Binder variants for 50S ribosomal protein L6

The target, 50S ribosomal protein L6: MVIGVTEGFTKKLQLVGVGYRAAVKGNVINLSLGFSHPVDHQLPAGITAECPTQTEIVLKGADKQVIGQVAADLRAYRRPEPYKGKGVRYADEVVRTKEAKKK

The starting minibinder: PPESEAERREVRRIYAKYAPRMDRLMDRLNDALAEDSDEAEREARRAYGQIMRLLREIVRDTSAARILRQVRMIRANARAALRAYLERRRAAQ

Co-folded model of the target and the binder:
């Protein structure tokens, strides 16, 4: 048997906050981003997604640029707030602290 | 298409009617859960209770399946978040 190495690229996102959830049905990612902001996001060809938990999205595909664009589009629906952290963010994203901020 | 036109119209009606208030309450709860103080705990409990009452109102006003699924998810999510918050507060005392 010949074992081929198939390199896919993977990008993980997290949803933070009460009312923030994700699910995948076929090639559509359904996002609940609070009560009034439901989103159905169609995945392009060659990209798959899964939700290991209701607050995690894992994107996979052979084209790193397409994965990056899909991840950016998903994050753009609700970018995280600096301190509170609620929103859609990359799993490796560092959210800036507010501790130096004054009213 | 996953829903009939009638069901999509009903979902839009429910969002228009309830979303401003529900989203404000969810923001209040999320803001309170980010703070570690007696005042924040009282606010979290208050916002949580108001969310639960509004969810009951929504359930009485519609049978749209997408809305009812969303209600169940918000109820469970808010309950778990409040419970985890209260546990952290107790551990810090």
């Amino acid at each position: 048997m010949v074992i081929g190495v198939t390199e896919g690229f993977t990008k993980k996102l997290q949803l933070v906050g009460v009312g923030y959830r994700a699910a995948v049905k076929g090639n559509v990612i359904n996002l609940s981003l609070g009560f009034s902001h439901p989103v159905d996001h169609q995945l392009p060809a060659g990209i798959t997604a899964e939700c290991p938990t209701q607050t995690e999205i894992v994107l996979k595909g052979a084209d790193k640029q397409v994965i990056g664009q899909v991840a950016a589009d998903l994050r753009a629906y609700r970018r995280p707030e600096p301190y509170k952290g609620k929103g859609v963010r990359y799993a490796d994203e560092v959210v800036r602290t507010k501790e130096a901020k004054k009213k | 298409p996953p829903e009939s036109e009638a069901e999509r119209r009903e979902v839009r009606r429910i969002y228009a009617k309830y979303a401003p208030r529900m989203d404000r309450l969810m923001d209040r709860l999320n803001d309170a859960l980010a703070e570690d103080s007696d005042e924040a705990e009282r606010e979290a409990r208050r916002a949580y209770g108001q969310i639960m009452r509004l969810l009951r109102e929504i359930v009485r006003d519609t049978s749209a399946a997408r809305i009812l699924r969303q209600v169940r998810m918000i109820r469970a999510n808010a309950r778990a978040a409040l419970r985890a918050y209260l546990e952290r507060r107790r551990a810090a005392q």

All structures and binding effects here, however plausible, are computed predictions rather than measurements.

1. The starting binder is the first template, the design that an edit is made on and judged against. Its Leu29, in helix 1, rests against target Val18. With Leu29 to Lys, would it hold the target more firmly? Result: No, less firmly, by prediction, so Leu29 stays. No reliable pose emerges, but a charged side chain probably suits the nonpolar valine poorly.

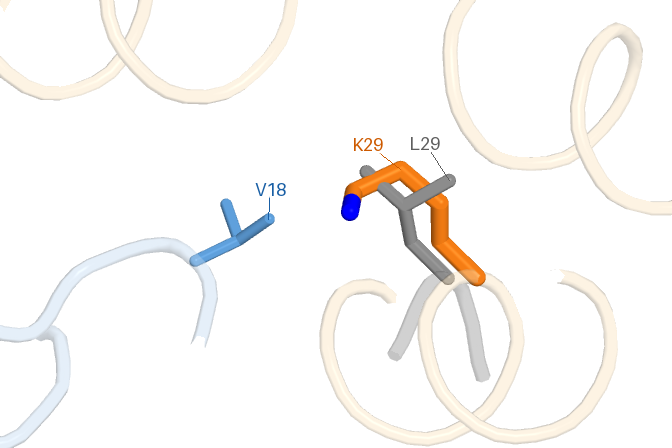
Leu29 to Lys near target Val18, laid onto the template's pose, with the old side chain gray, the new one orange and target residues blue. Each close-up shows one of several predicted models, with close polar atoms joined by dashes; the text follows the consensus of the predictions, so the two can differ.

2. Binder Ala78, in helix 3, grazes target Val18. Is the Ala78 to Glu candidate better, worse or tied? Result: Worse in predicted binding, and the edit is dropped. The pose is uncertain, though a larger, charged group may be hard to accommodate beside the valine.

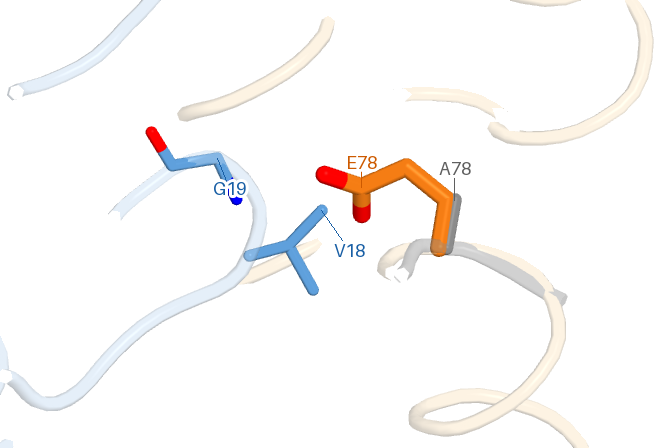
Ala78 to Glu, laid onto the template's pose, with target Val18 and Gly19.

3. Binder Met26, in helix 1, lies against target Gly34. Is Met26 to Leu beneficial, detrimental or neutral? Result: Beneficial, as modelled, and this becomes the template. Leucine contacts both Gly34 and Val18 of the target, and binder Glu35 now meets target Lys98. The branched side chain seems to fill the space between valine and glycine better.

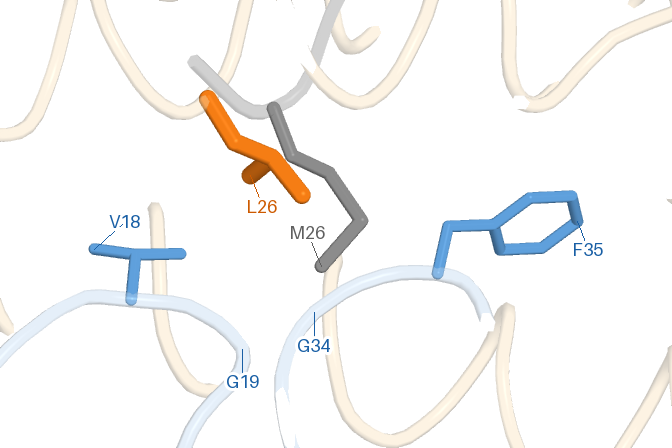
Met26 to Leu, with target Val18, Gly19, Gly34 and Phe35.

4. Binder Ile67, in helix 3, touches target Phe35. Does Ile67 to Ala give a tighter or looser binder than the template? Result: Looser, by prediction, so Ile67 stays. Alanine makes no lasting target contact. Losing nonpolar bulk near the ring apparently outweighs a new salt bridge between binder Asp31 and target Lys86.

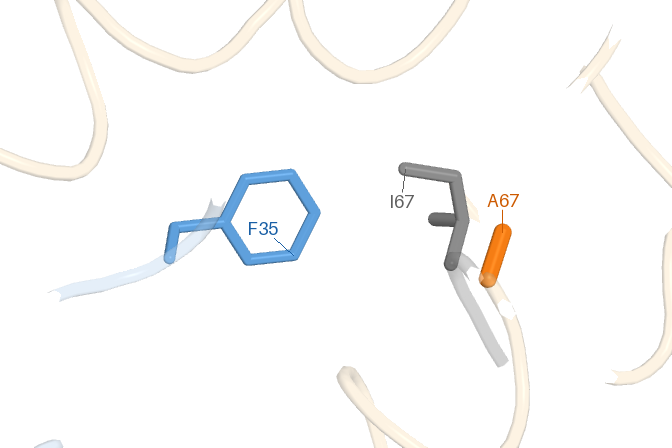
Ile67 to Ala, with target Phe35.

5. Binder Asn77, in helix 3, sits against target Val18. What happens to affinity with Asn77 to Gln? Result: Predicted affinity rises, and the edit joins the template. Glutamine keeps the valine contact and hydrogen bonds to the backbone of target Gly19 and Tyr20, although binder Glu35 leaves target Lys98. The extra methylene probably gives the amide a better reach to that backbone.

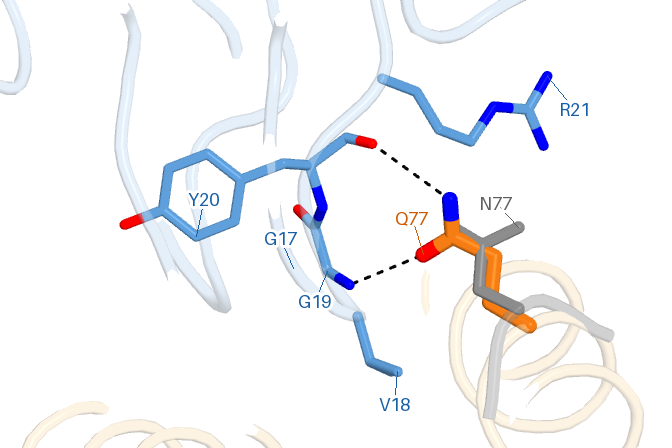
Asn77 to Gln, with target Val18, Gly19 and Tyr20.

6. Binder Tyr18, in helix 1, leans on target Phe35. Would Tyr18 to Phe give a firmer hold? Result: No, the computed hold is about as firm as before, and Tyr18 stays. The new ring only skims target Phe35, suggesting that neither the hydroxyl nor close contact here matters much.

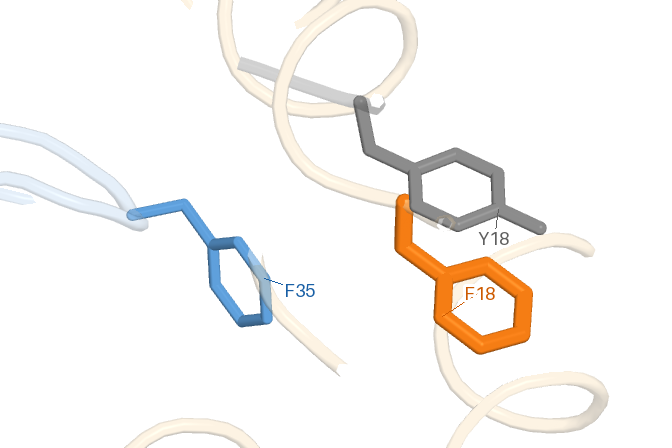
Tyr18 to Phe, with target Phe35.

7. Binder Ile58, in helix 2, also contacts target Phe35. Does Ile58 to Arg rate as better, worse or a tie? Result: Far worse in predicted binding, so the template stands. Arginine still meets the ring, but its neighbours shift. Binder Ala19 moves from target Phe35 to Ser36, binder Tyr15 and Leu55 pick up target Pro38 and Phe35 respectively, and binder Gln70 loses its hydrogen bond to the backbone of target Gly34. A long, charged side chain likely disrupts the nonpolar pocket around the ring.

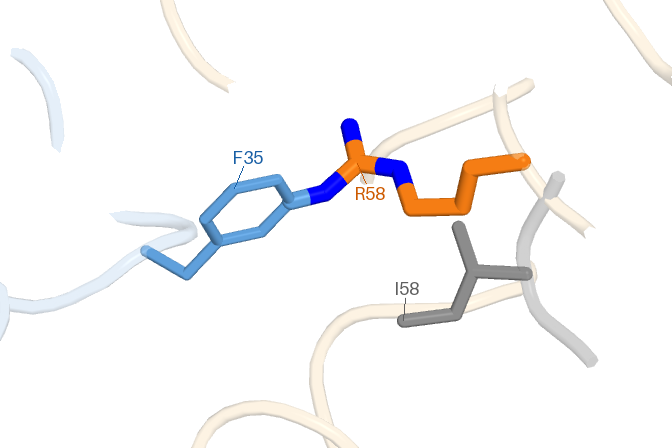
Ile58 to Arg, with target Phe35.

8. Binder Asp23, in helix 1, hydrogen bonds to the backbone of target Phe35. Which label fits Asp23 to Asn: beneficial, detrimental or neutral? Result: Beneficial, by prediction, and this candidate becomes the template. Asparagine keeps the bond and also presses against Phe35. Binder Ala19 eases off that residue, while binder Glu35 regains target Lys98. A neutral amide may be easier to bury beside the ring than a carboxylate.

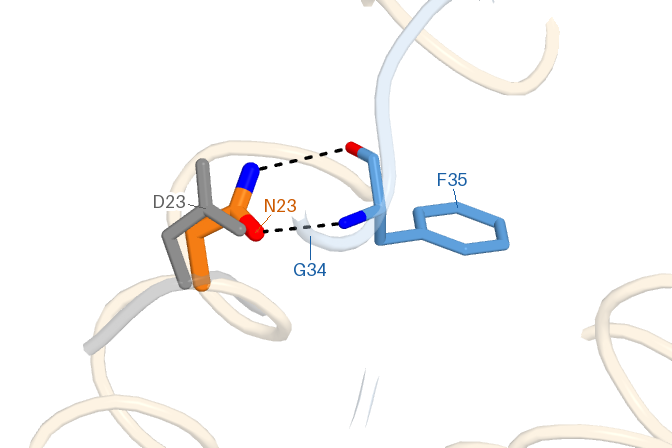
Asp23 to Asn, with target Gly34 and Phe35.

9. Asp36, in a binder loop, brushes target Glu99. Is the Asp36 to Asn candidate a tighter or looser binder? Result: Neither; modelled affinity roughly matches the template, which is kept. Asparagine has no persistent target contact, so any repulsion between the two acids is probably minor.

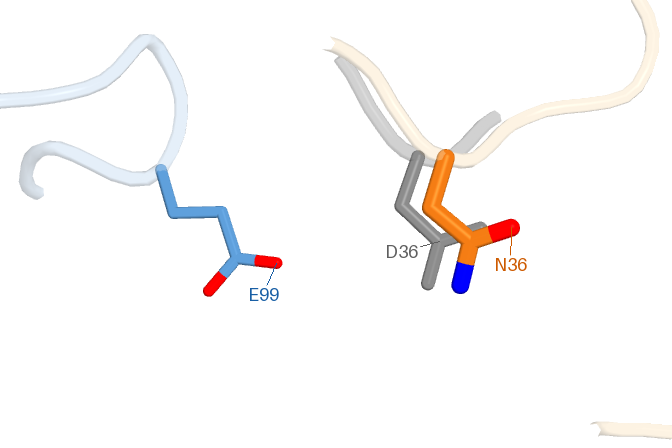
Asp36 to Asn, with target Glu99.

10. Binder Met22, in helix 1, lies against target Phe35. How does affinity respond to Met22 to Ser? Result: Predicted affinity holds steady, and Met22 stays. Serine still contacts Phe35, so a long nonpolar side chain appears dispensable here.

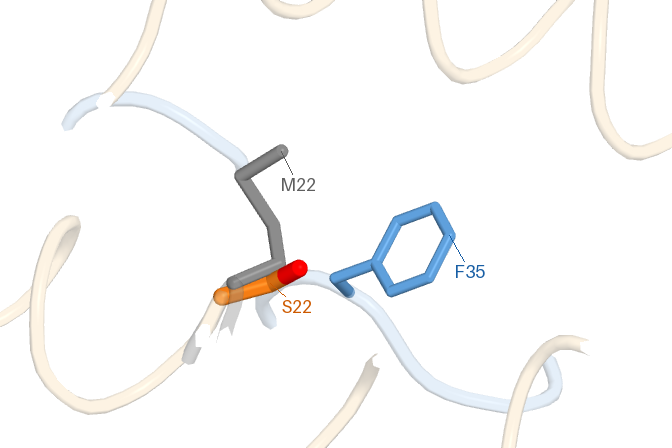
Met22 to Ser, with target Phe35.

11. Binder Leu26 spans target Val18 and Gly34. With Leu26 to Ser, would the binder hold on more firmly? Result: No, far less firmly, as computed, and Leu26 stays. Serine scarcely reaches Val18. Binder Leu29 and Asn30 also lose their packing against it, as does binder Asp27 against target Lys86, although binder Ala19 and Ile67 gain contact with target Phe35. Since leucine outranks both methionine and serine, this position seems to need well-shaped nonpolar bulk that helps seat its neighbours.

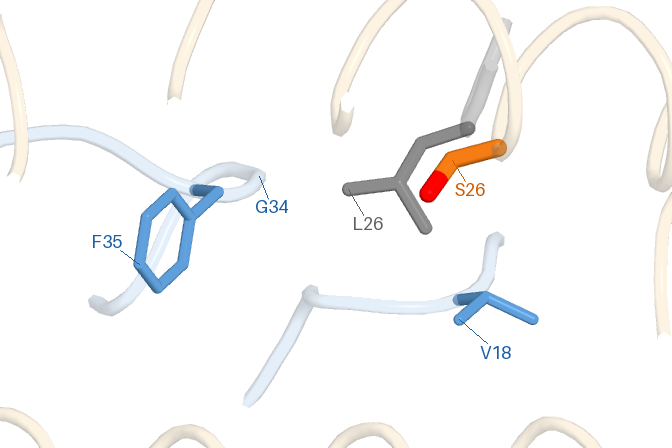
Leu26 to Ser, with target Val18, Gly34 and Phe35.

12. In the current template, binder Ile67 only grazes target Phe35. Is Ile67 to Leu better, worse or a tie? Result: A predicted tie, so Ile67 stays. Leucine touches the ring just as lightly. Given the loss with alanine, size probably counts for more than branching here.

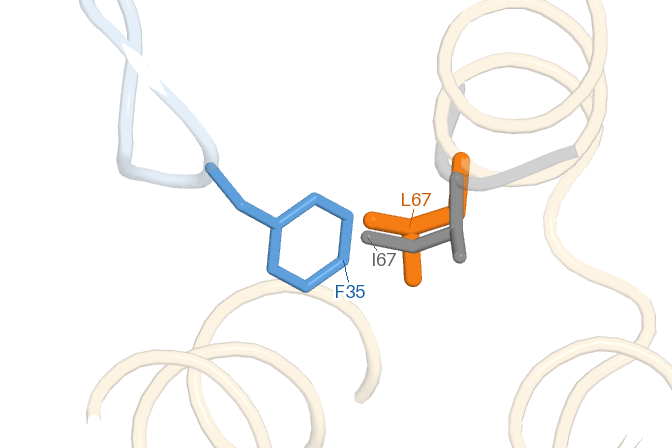
Ile67 to Leu, with target Phe35.

13. Binder Asn30, in helix 1, nestles against target Gly17, Val18 and Gly85 and hydrogen bonds to the Val18 backbone. Is Asn30 to Thr beneficial, detrimental or neutral? Result: Detrimental to predicted binding, and the edit is dropped. Threonine keeps the bond but packs only against Gly17. Binder Asp31 loses its links to target Lys84 and Gly85, and binder Glu35 leaves target Lys98, while binder Gln77 gains packing with target Gly19. Threonine may be too short to bridge the two target loops.

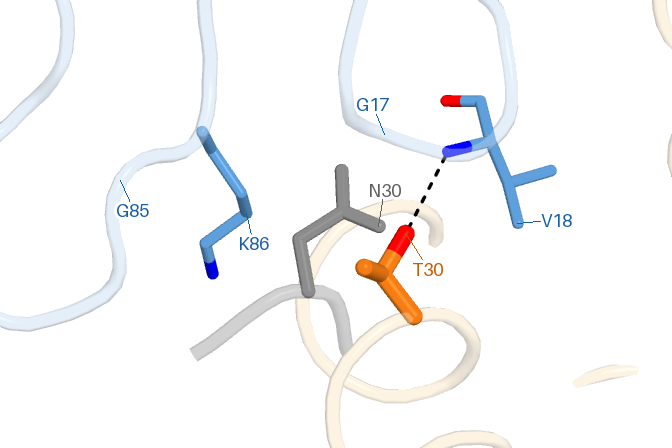
Asn30 to Thr, with target Gly17, Val18, Gly85 and Lys86.

14. Binder Asp31, in helix 1, forms a salt bridge with target Lys84 and a hydrogen bond to the backbone of target Gly85. Does Asp31 to Ile make binding tighter or looser? Result: Looser, as modelled, so Asp31 stays. Isoleucine merely rests on Lys84, and binder Asn30 and Glu35 lose target Gly85 and Lys98 respectively. Nonpolar contact apparently cannot replace the polar bonds to this positively charged loop.

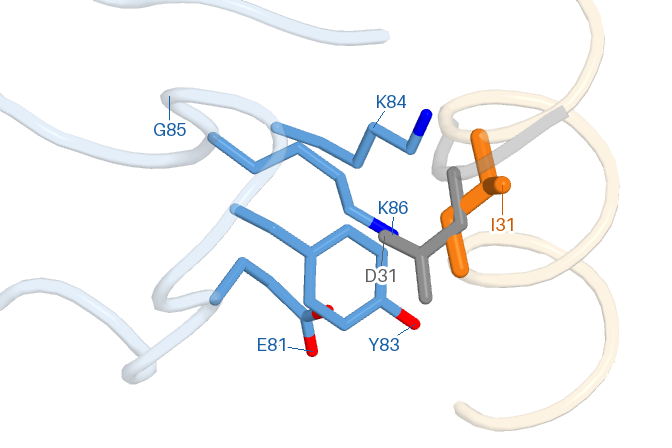
Asp31 to Ile, with target Tyr83, Lys84, Gly85 and Lys86.

15. Binder Ala19, in helix 1, lightly touches target Phe35. What does Ala19 to Ser do to affinity? Result: Computed affinity holds steady, and the template is unchanged. Serine contacts Phe35 and hydrogen bonds to its backbone, binder Asn23 bonds to target Ser36, and binder Ile67 settles against target Phe35. These added contacts do not explain the tie.

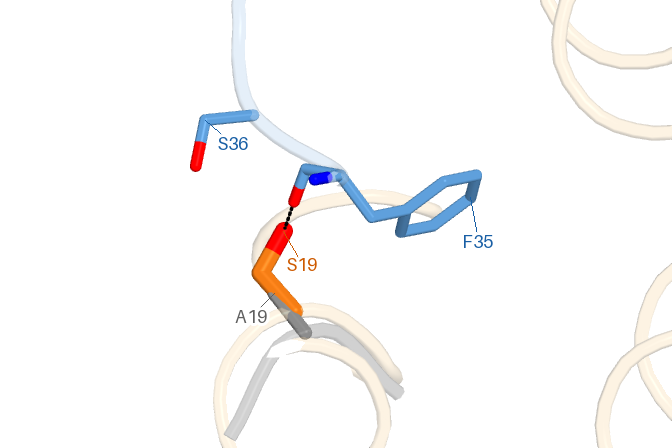
Ala19 to Ser, with target Phe35 and Ser36.

16. Binder Asn23 lies against target Phe35 and hydrogen bonds to its backbone. Would Asn23 to Leu strengthen the hold? Result: No, the predicted hold is far weaker, so Asn23 stays. Leucine contacts target Gly34 and Phe35 but cannot make the bond that aspartate and asparagine share, probably leaving a backbone polar group covered and unpaired.

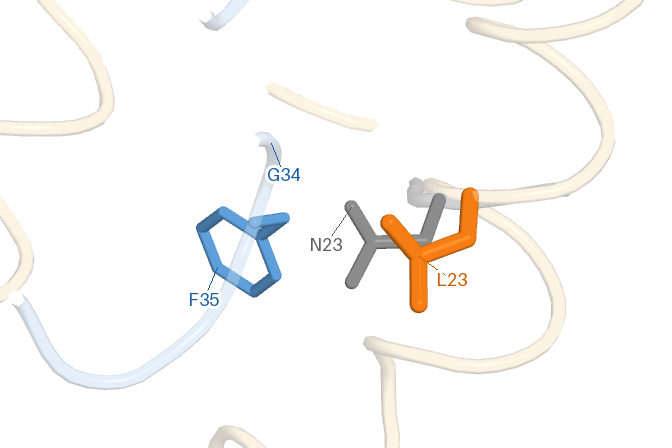
Asn23 to Leu, with target Gly34 and Phe35.

17. Binder Met73, in helix 3, rests on target Gly19 and Arg21. Is the Met73 to Asp candidate better, worse or tied? Result: Tied, by prediction, and Met73 stays. Aspartate keeps only the Arg21 contact, without a salt bridge. General charge attraction may offset the lost packing, or the position may simply be tolerant.

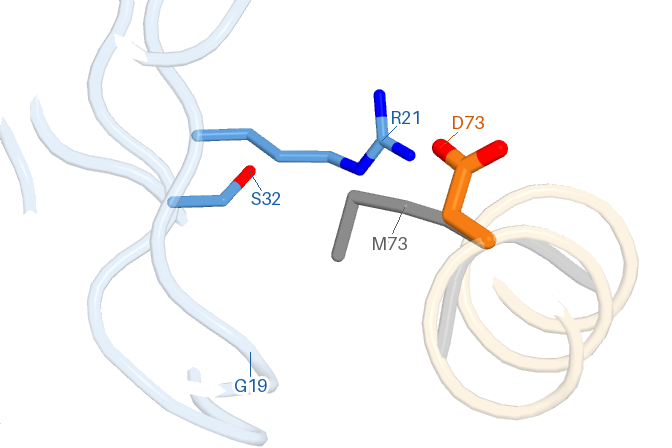
Met73 to Asp, with target Gly19, Arg21 and Ser32.

The best design carries Met26 to Leu, Asn77 to Gln and Asp23 to Asn. Its interface is modelled with confidence, and it ranks far above the start in predicted binding.

Its sequence: PPESEAERREVRRIYAKYAPRMNRLLDRLNDALAEDSDEAEREARRAYGQIMRLLREIVRDTSAARILRQVRMIRAQARAALRAYLERRRAAQ

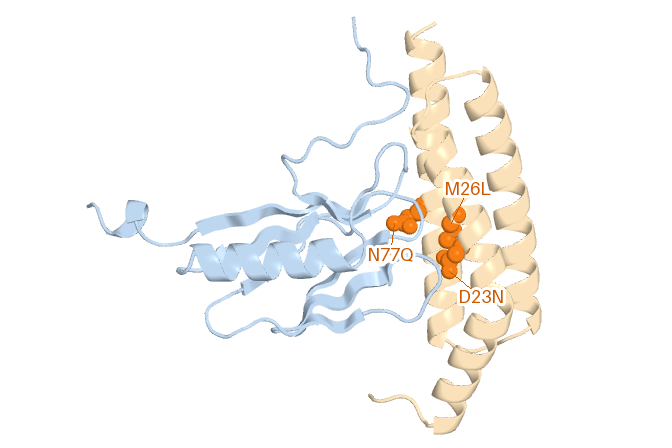
The whole final complex, with the target pale blue, the binder pale orange and the edited binder side chains Asn23, Leu26 and Gln77 as orange spheres.

What does this target want from a binder? The predictions favor nonpolar side chains around target Val18 and Phe35: leucine at binder positions 26 and 29, isoleucine at 58, and isoleucine or leucine at 67. They also favor polar partners for the target's backbone, with binder Asn23 bonding to target Phe35, binder Asn30 to target Val18, and binder Gln77 to target Gly19 and Tyr20. Binder Asp31 adds an acid suited to target Lys84 and Gly85.

Binder positions 18, 19, 22, 36 and 73 tolerate the edit tried at each. The predictions argue against lysine at 29, arginine at 58 and glutamate at 78, all charges beside nonpolar target residues. They also disfavor small side chains at 26 or 67, threonine at 30, and trading the polar bonds at 23 or 31 for nonpolar bulk.